Mutating a minibinder against the endoribonuclease YbeY

The target was YbeY from a gammaproteobacterium, an enzyme whose family takes part in ribosomal RNA maturation. Its site spanned several strands, a helix and a neighboring loop.

Target sequence: MIQVAIQDASDLVPEAELSGAGIRELVRSSLTRFTREGAVTVRLVEEAESRELNRRWRGVDRPTNVLAFPSDRELGEIGDIVICMPLVRSESGGRGSTPAAHLAHLVVHGSLHLAGLDHHDPKQARAMESLESELLTQAGWPDPWAEERE

Starting binder, 70 residues: PLIILDLRDAKDEEEIYEELKKAVKNLKGNKRVSLLGTYYSRDDGKEVPFRAALEVKDGEIRRIRIRFAA

Predicted structure:
């Protein structure tokens, strides 16, 4: 079984509704085709912590909406996902979506990175986006790529 | 759980390990802990990010694996 822990560093989870149980289910559904067991932490943070992690691990001195930290699995860790909630809110407003829907997308996105997917080229990007659409819509969330399909 | 530590003031690996022990001391039961840390490498003269994975039982580290990013 995939064990998912949620850390909310500042009570930042949007009220209007992606629950902790919802986050856990999105992580599990995103990973279950790749692994049967392991541990994941989803950490919700403010801009300062996101910026510091991005600077130290990626060399970029600014906050980012999601960081994924895969593990080598020897002690049963799949990895960790760090999500910057102020950016979730500001980015969702600009997209015309809700913070909960954007958060759901970033949780799936980060989970697929823990599984080893990336989007360095157009073929990889399309494969990852197709999985994101499938996982989110099956869970009752909007397809984040619907406009690109028209 | 994920723990994030700034260990740039640690002078050697012994002090790093002592800080890891402090960070998990109050965890109850069997826990798998992921850790993102930073230490200062004297050999390289710079800050170095590292990851640790810990198996903890009632606040005591049972297994540890550390990977340094540099």
């Amino acid at each position: 079984m995939i064990q998912v822990a949620i850390q909310d560093a500042s009570d930042l989870v949007p009220e209007a509704e992606l629950s902790g149980a919802g986050i856990r289910e999105l992580v599990r559904s995103s990973l279950t085709r790749f692994t049967r067991e392991g541990a994941v932490t989803v950490r919700l943070v403010e801009e300062a912590e996101s910026r510091e992690l991005n600077r130290r691990w990626r060399g970029v001195d600014r906050p980012t909406n999601v960081l994924a930290f895969p593990s080598d699995r020897e002690l049963g860790e799949i990895g960790d996902i760090v999500i910057c909630m102020p950016l979730v809110r500001s980015e969702s407003g600009g997209r015309g979506s809700t913070p909960a829907a954007h958060l759901a997308h970033l949780v799936v996105h980060g989970s697929l990175h823990l599984a080893g997917l990336d989007h360095h080229d157009p073929k990889q990007a399309r494969a990852m986006e197709s999985l994101e659409s499938e996982l989110l819509t099956q869970a009752g969330w909007p397809d984040p790529w619907a406009e690109e399909r028209e | 759980p994920l723990i994030i530590l700034d260990l740039r003031d640690a002078k050697d690996e012994e002090e790093i390990y002592e800080e890891l022990k402090k960070a998990v001391k109050n965890l109850k039961g069997n826990k798998r802990v992921s850790l993102l840390g930073t230490y200062y490498s004297r050999d390289d003269g710079k800050e170095v990010p590292f990851r640790a994975a810990l198996e903890v039982k009632d606040g005591e580290i049972r297994r540890i694996r550390i990977r340094f990013a540099a």

The binder met this site mainly through four strands. All structures and binding outcomes here are a model's predictions, not measurements. A script chose the mutations, and each design was built on and compared with the best one so far, called the template.

1. Changing L to I at position 2 and R to F at position 8 was strongly disfavored by the calculation. In the binder's first strand, L2 had rested against target T41, R43 and D80, with a backbone hydrogen bond to Q7. Binder loop residue R8 had sat near the like-charged target R55 and R56. The model could not place the mutant reliably, and neither mutation could be blamed individually.

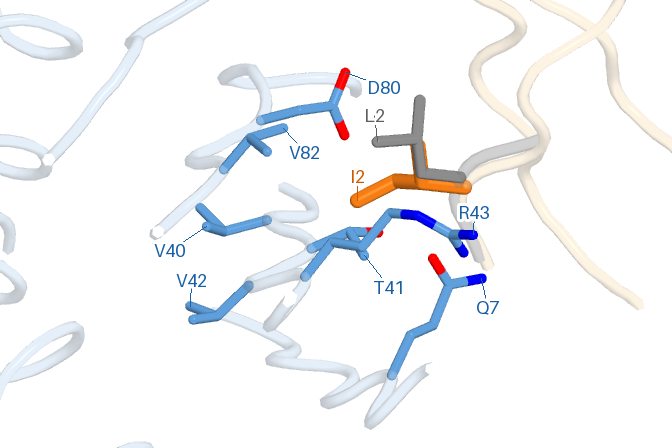
L to I at position 2, overlaid on the earlier pose near target Q7, T41, R43 and D80, with the old side chain gray, the new one orange and target residues blue. The close-ups each come from a single predicted structure, whose polar contacts are dashed; the description keeps to bonds found in a majority of the models.

2. With P to M at position 1, the design ranked better and became the template. Proline had only grazed target Q7 and T41, whereas methionine made a backbone hydrogen bond to T41, perhaps because the strand's tip was freer. Binder D6 also gained a salt bridge to target R56.

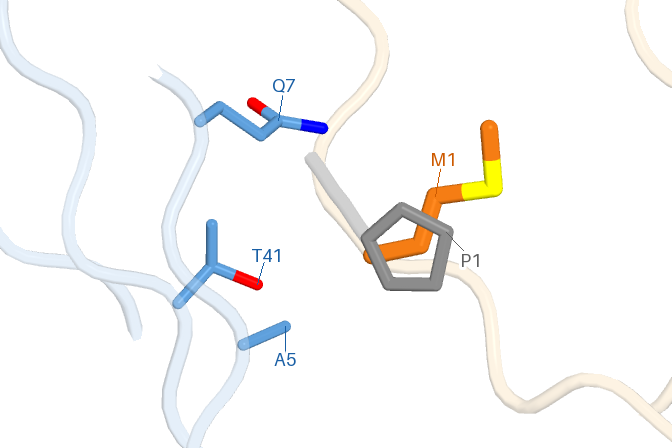
P to M at position 1, beside target A5, Q7 and T41.

3. R to P at position 32, together with L to F at position 36, came out far behind in the prediction. In the second strand, R32 had skimmed target L75 to E77, while L36 lay against target W57 and F69. No dependable pose remained. Proline may have disrupted the strand, or phenylalanine may have crowded the aromatic pair.

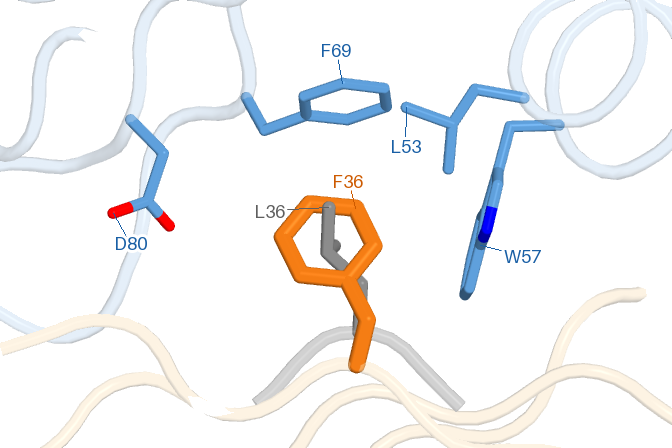
L to F at position 36, with target L53, W57, F69 and D80.

4. F to Y at position 50 was predicted to be highly deleterious, leaving the binder's placement uncertain. This third-strand residue had hardly touched target W57, so its contacts did not explain why one added hydroxyl mattered so much.

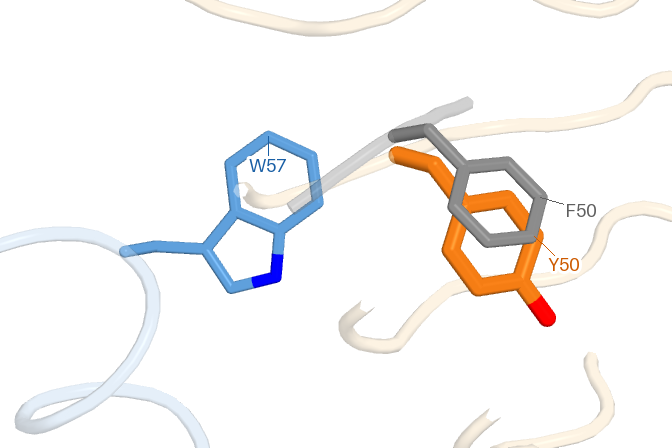
F to Y at position 50, near target W57.

5. The design with L to N at position 2 and L to I at position 36 ranked far worse, with no trustworthy pose. One mutation put a polar amide against target T41, R43 and D80, and the other changed the branching beside target W57 and F69. Either could have spoiled a close leucine fit.

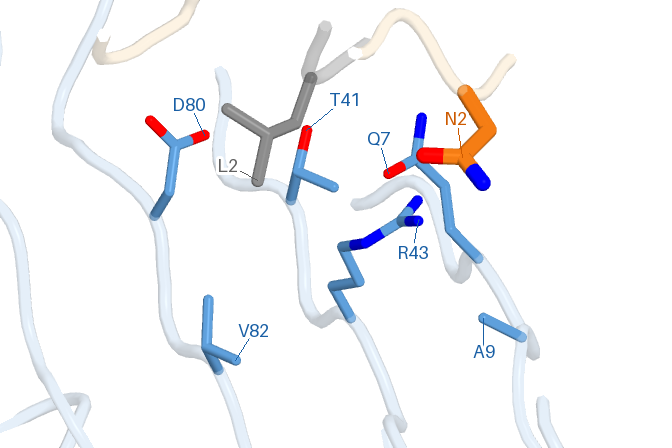
L to N at position 2, overlaid on the earlier pose near target Q7, T41, R43 and D80.

6. R to Q at position 51 was predicted to be beneficial and was carried forward. In the third strand, arginine had leaned on target W57, F69 and S71 and formed a salt bridge with D80. Glutamine gave these up but retained the hydrogen bonds to the backbone of target F69 and P70. A smaller, neutral side chain apparently suited this spot.

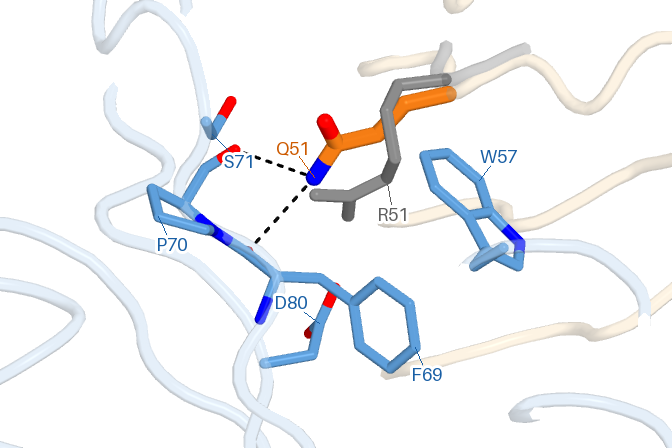
R to Q at position 51, among target W57, F69, P70, S71 and D80.

7. The calculation strongly disfavored E to D at position 47 combined with A to K at position 53, and found no convincing pose. Both sat in the third strand, where E47 had formed a salt bridge with target R55 and A53 had touched target L75. Aspartate has less reach, and lysine may have been too long for alanine's place.

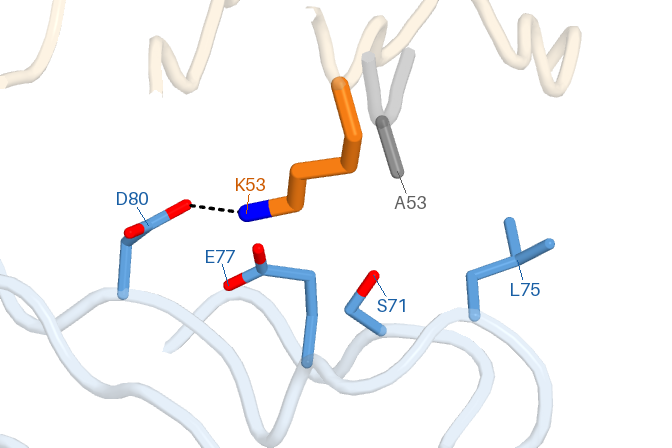
A to K at position 53, near target S71, L75, E77 and D80.

8. L to Y at position 2 ranked far worse, and the model could not settle on a pose. As a lone mutation, it showed that this position was sensitive. The ring probably could not reproduce leucine's fit against target T41, R43 and D80.

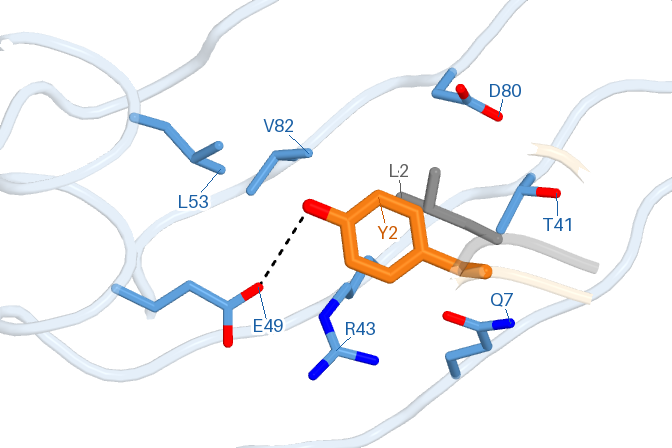
L to Y at position 2, with target Q7, T41, R43 and D80.

9. Pairing D to W at position 6 with L to F at position 36 was predicted to be very harmful. Tryptophan removed the first-strand charge that had paired with target R56, while phenylalanine added bulk beside target W57 and F69. With no reliable pose, their effects could not be separated.

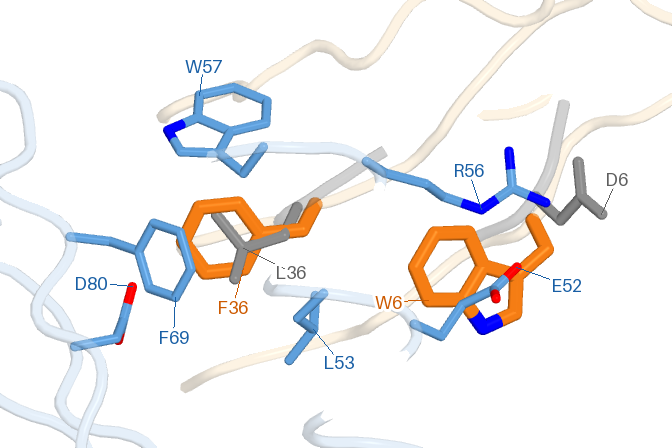
D to W at position 6 and L to F at position 36, near target R56, W57 and F69.

10. D to F at position 6 plus R to K at position 32 came out behind in the prediction. F6 lay against target E52 and R56 but could not make aspartate's salt bridge. K32 lacked the hydrogen bond that arginine had been making to the backbone of target L75, and binder M1 lost its bond to target T41. The new packing apparently did not offset these losses.

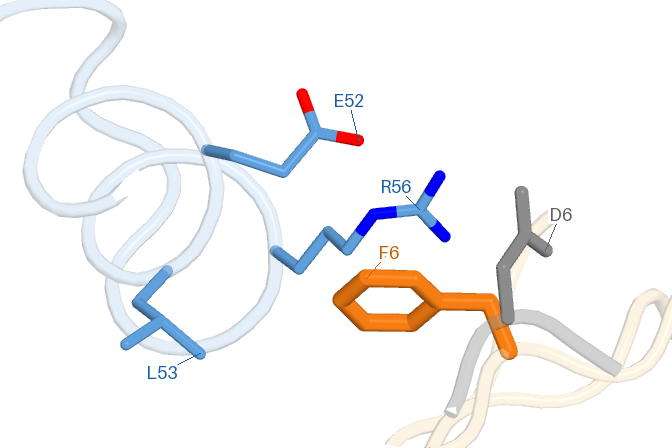
D to F at position 6, beside target E52, L53 and R56.

11. E to I at position 47 with L to M at position 54 was predicted to be neutral, so the template stayed. I47 had no lasting target contact, and position 54, in the same strand, only brushed target L75 before and after. The lost salt bridge to target R55 therefore seemed dispensable.

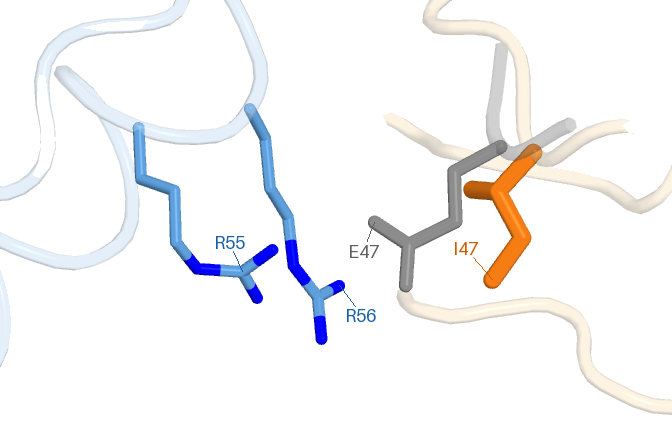
E to I at position 47, near target R55 and R56.

12. A to P at position 53 ranked worse. Proline kept the contact with target L75 and added one with E77, but it has no backbone NH and tends to distort strands, which may have outweighed the gain.

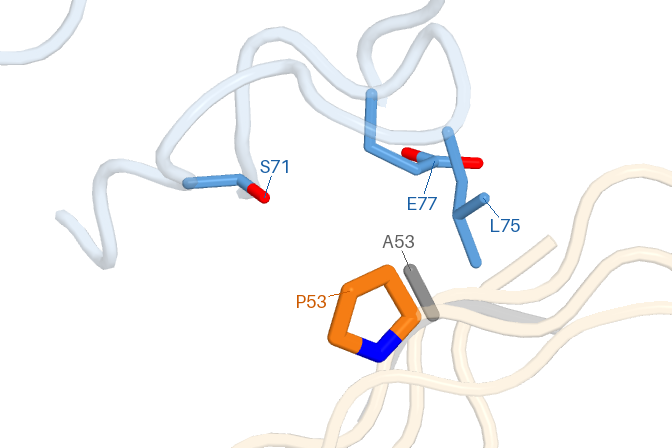
A to P at position 53, with target S71, L75 and E77.

13. F to Y at position 50, now on the template containing Q51, was disfavored by the calculation, though less severely than before. Either ring only grazed target W57. Binder I4 lost its packing against target R43 and L53, while binder R63 gained a hydrogen bond to the backbone of target E74, suggesting an indirect effect.

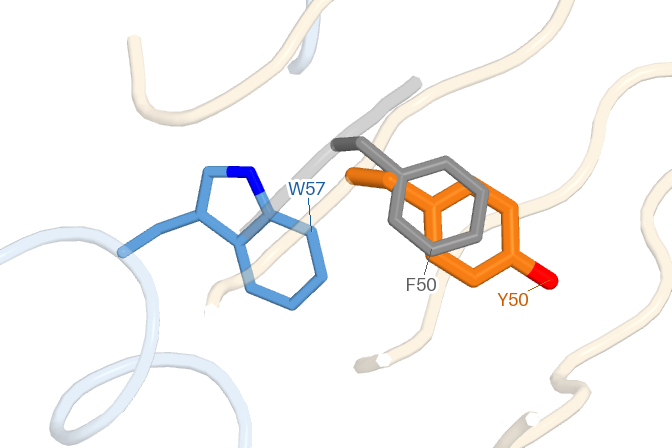
F to Y at position 50, beside target W57.

14. S to N at position 34 and Q to K at position 51 together came out far behind in the prediction. In the second strand, N34 kept serine's hydrogen bond to target D80 and also reached S71 and E77. K51 touched target W57 and still bonded to P70, but no longer to F69, and binder D6 lost its salt bridge to target R56. The longer side chains may have crowded the site.

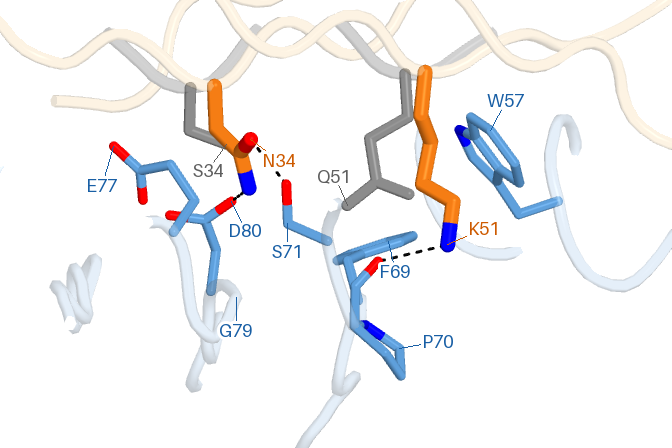
S to N at position 34 and Q to K at position 51, among target W57, F69, P70, S71 and D80.

15. R to W at position 63 was predicted to be harmful. Both side chains reached from the fourth strand to target L75, and binder R32 even gained a salt bridge to target E77. The contacts gave no clear explanation, though a positive charge may suit this acidic loop.

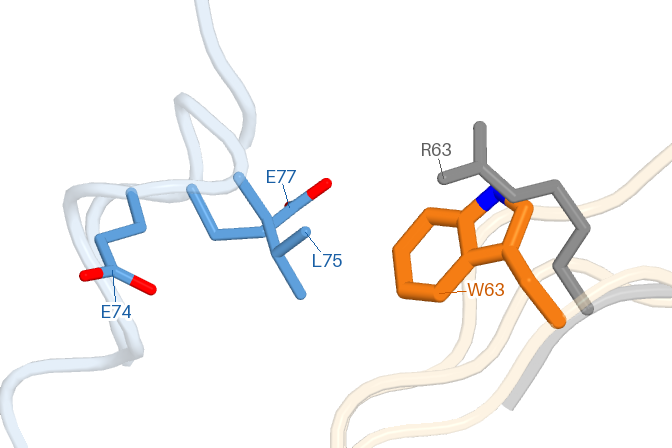
R to W at position 63, near target E74, L75 and E77.

16. With Q to F at position 51, the design ranked far worse. The ring lay against target W57 and F69 but could not hydrogen bond to the backbone of F69 and P70. Rigid bulk against those polar groups was a plausible cause.

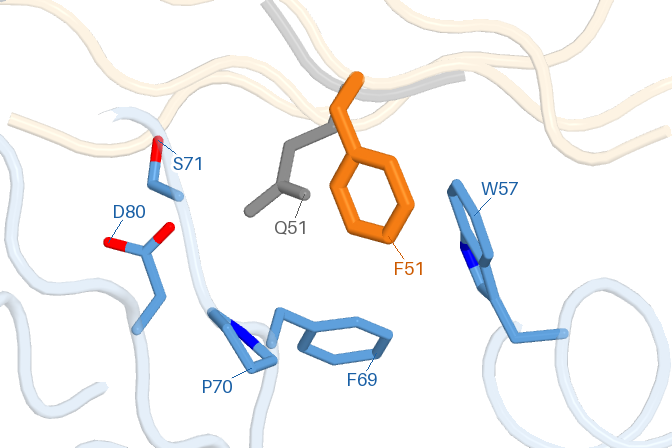
Q to F at position 51, with target W57, F69, P70, S71 and D80.

17. Q to V at position 51 with E to Q at position 55 was favored by the calculation and became the template. V51 touched target S71 and made neither of glutamine's hydrogen bonds, so those were not indispensable. Farther along the third strand, E55 had barely reached target L75, whereas Q55 lay against it and bonded to its backbone. Binder V33 also gained a backbone hydrogen bond to target E77. Removing a negative charge near the acidic loop may have helped, but neither mutation was tested alone.

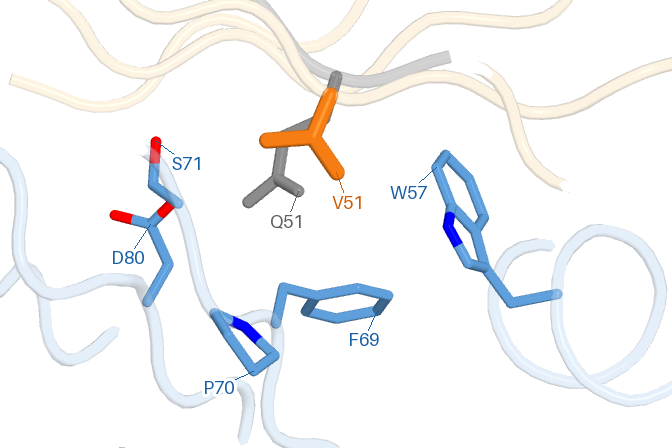
Q to V at position 51, among target W57, F69, P70, S71 and D80.

18. T to I at position 38 with V to Q at position 51 came out ahead in the prediction, and both were kept. In the second strand, I38 lost threonine's hydrogen bond to target R56 but still rested against it, perhaps suiting the nonpolar part of arginine. The restored Q51 touched target W57 and bonded to the backbone of P70. Either mutation could have supplied the gain.

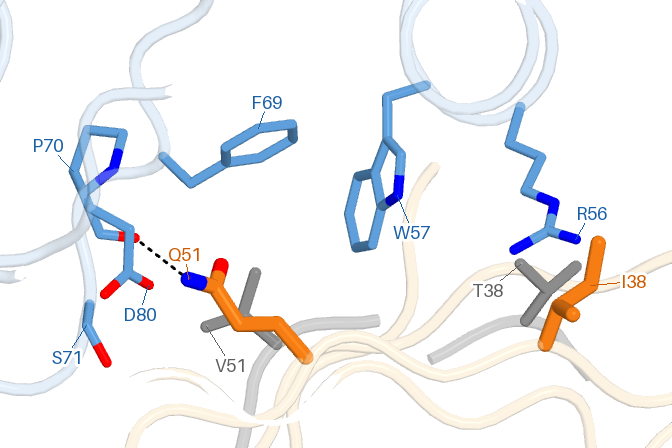
T to I at position 38 and V to Q at position 51, near target R56, W57, F69 and P70.

Design 18 was the best overall, ranking far better than the start with a confidently predicted interface. It carried P to M at position 1, T to I at position 38, R to Q at position 51 and E to Q at position 55.

Final binder: MLIILDLRDAKDEEEIYEELKKAVKNLKGNKRVSLLGIYYSRDDGKEVPFQAALQVKDGEIRRIRIRFAA

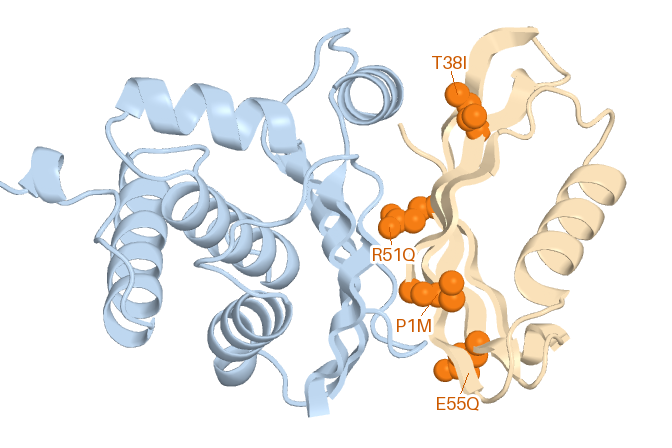
The whole final complex, with the target pale blue, the binder pale orange and side chains that differ from the start as orange spheres.

For this target, the predictions favored leucine at binder position 2, against target T41, R43 and D80, and methionine over proline just before it. They also favored designs retaining L36 against target W57 and F69, although it was never mutated alone. Position 51 did best with a modest, uncharged side chain, glutamine or possibly valine, and less well with a long cation or a ring.

Along the target's loop around L75, the predictions favored a small A53 and arginine over tryptophan at position 63. The best design also had a neutral Q55 there, binder R65 paired with target D72 and E74, binder S34 bonded to target D80, and binder I38 against target R56. The calculation disfavored tyrosine at position 2 or 50 and every design that introduced a strand proline or an aromatic side chain. Extra contacts alone did not ensure better predicted binding.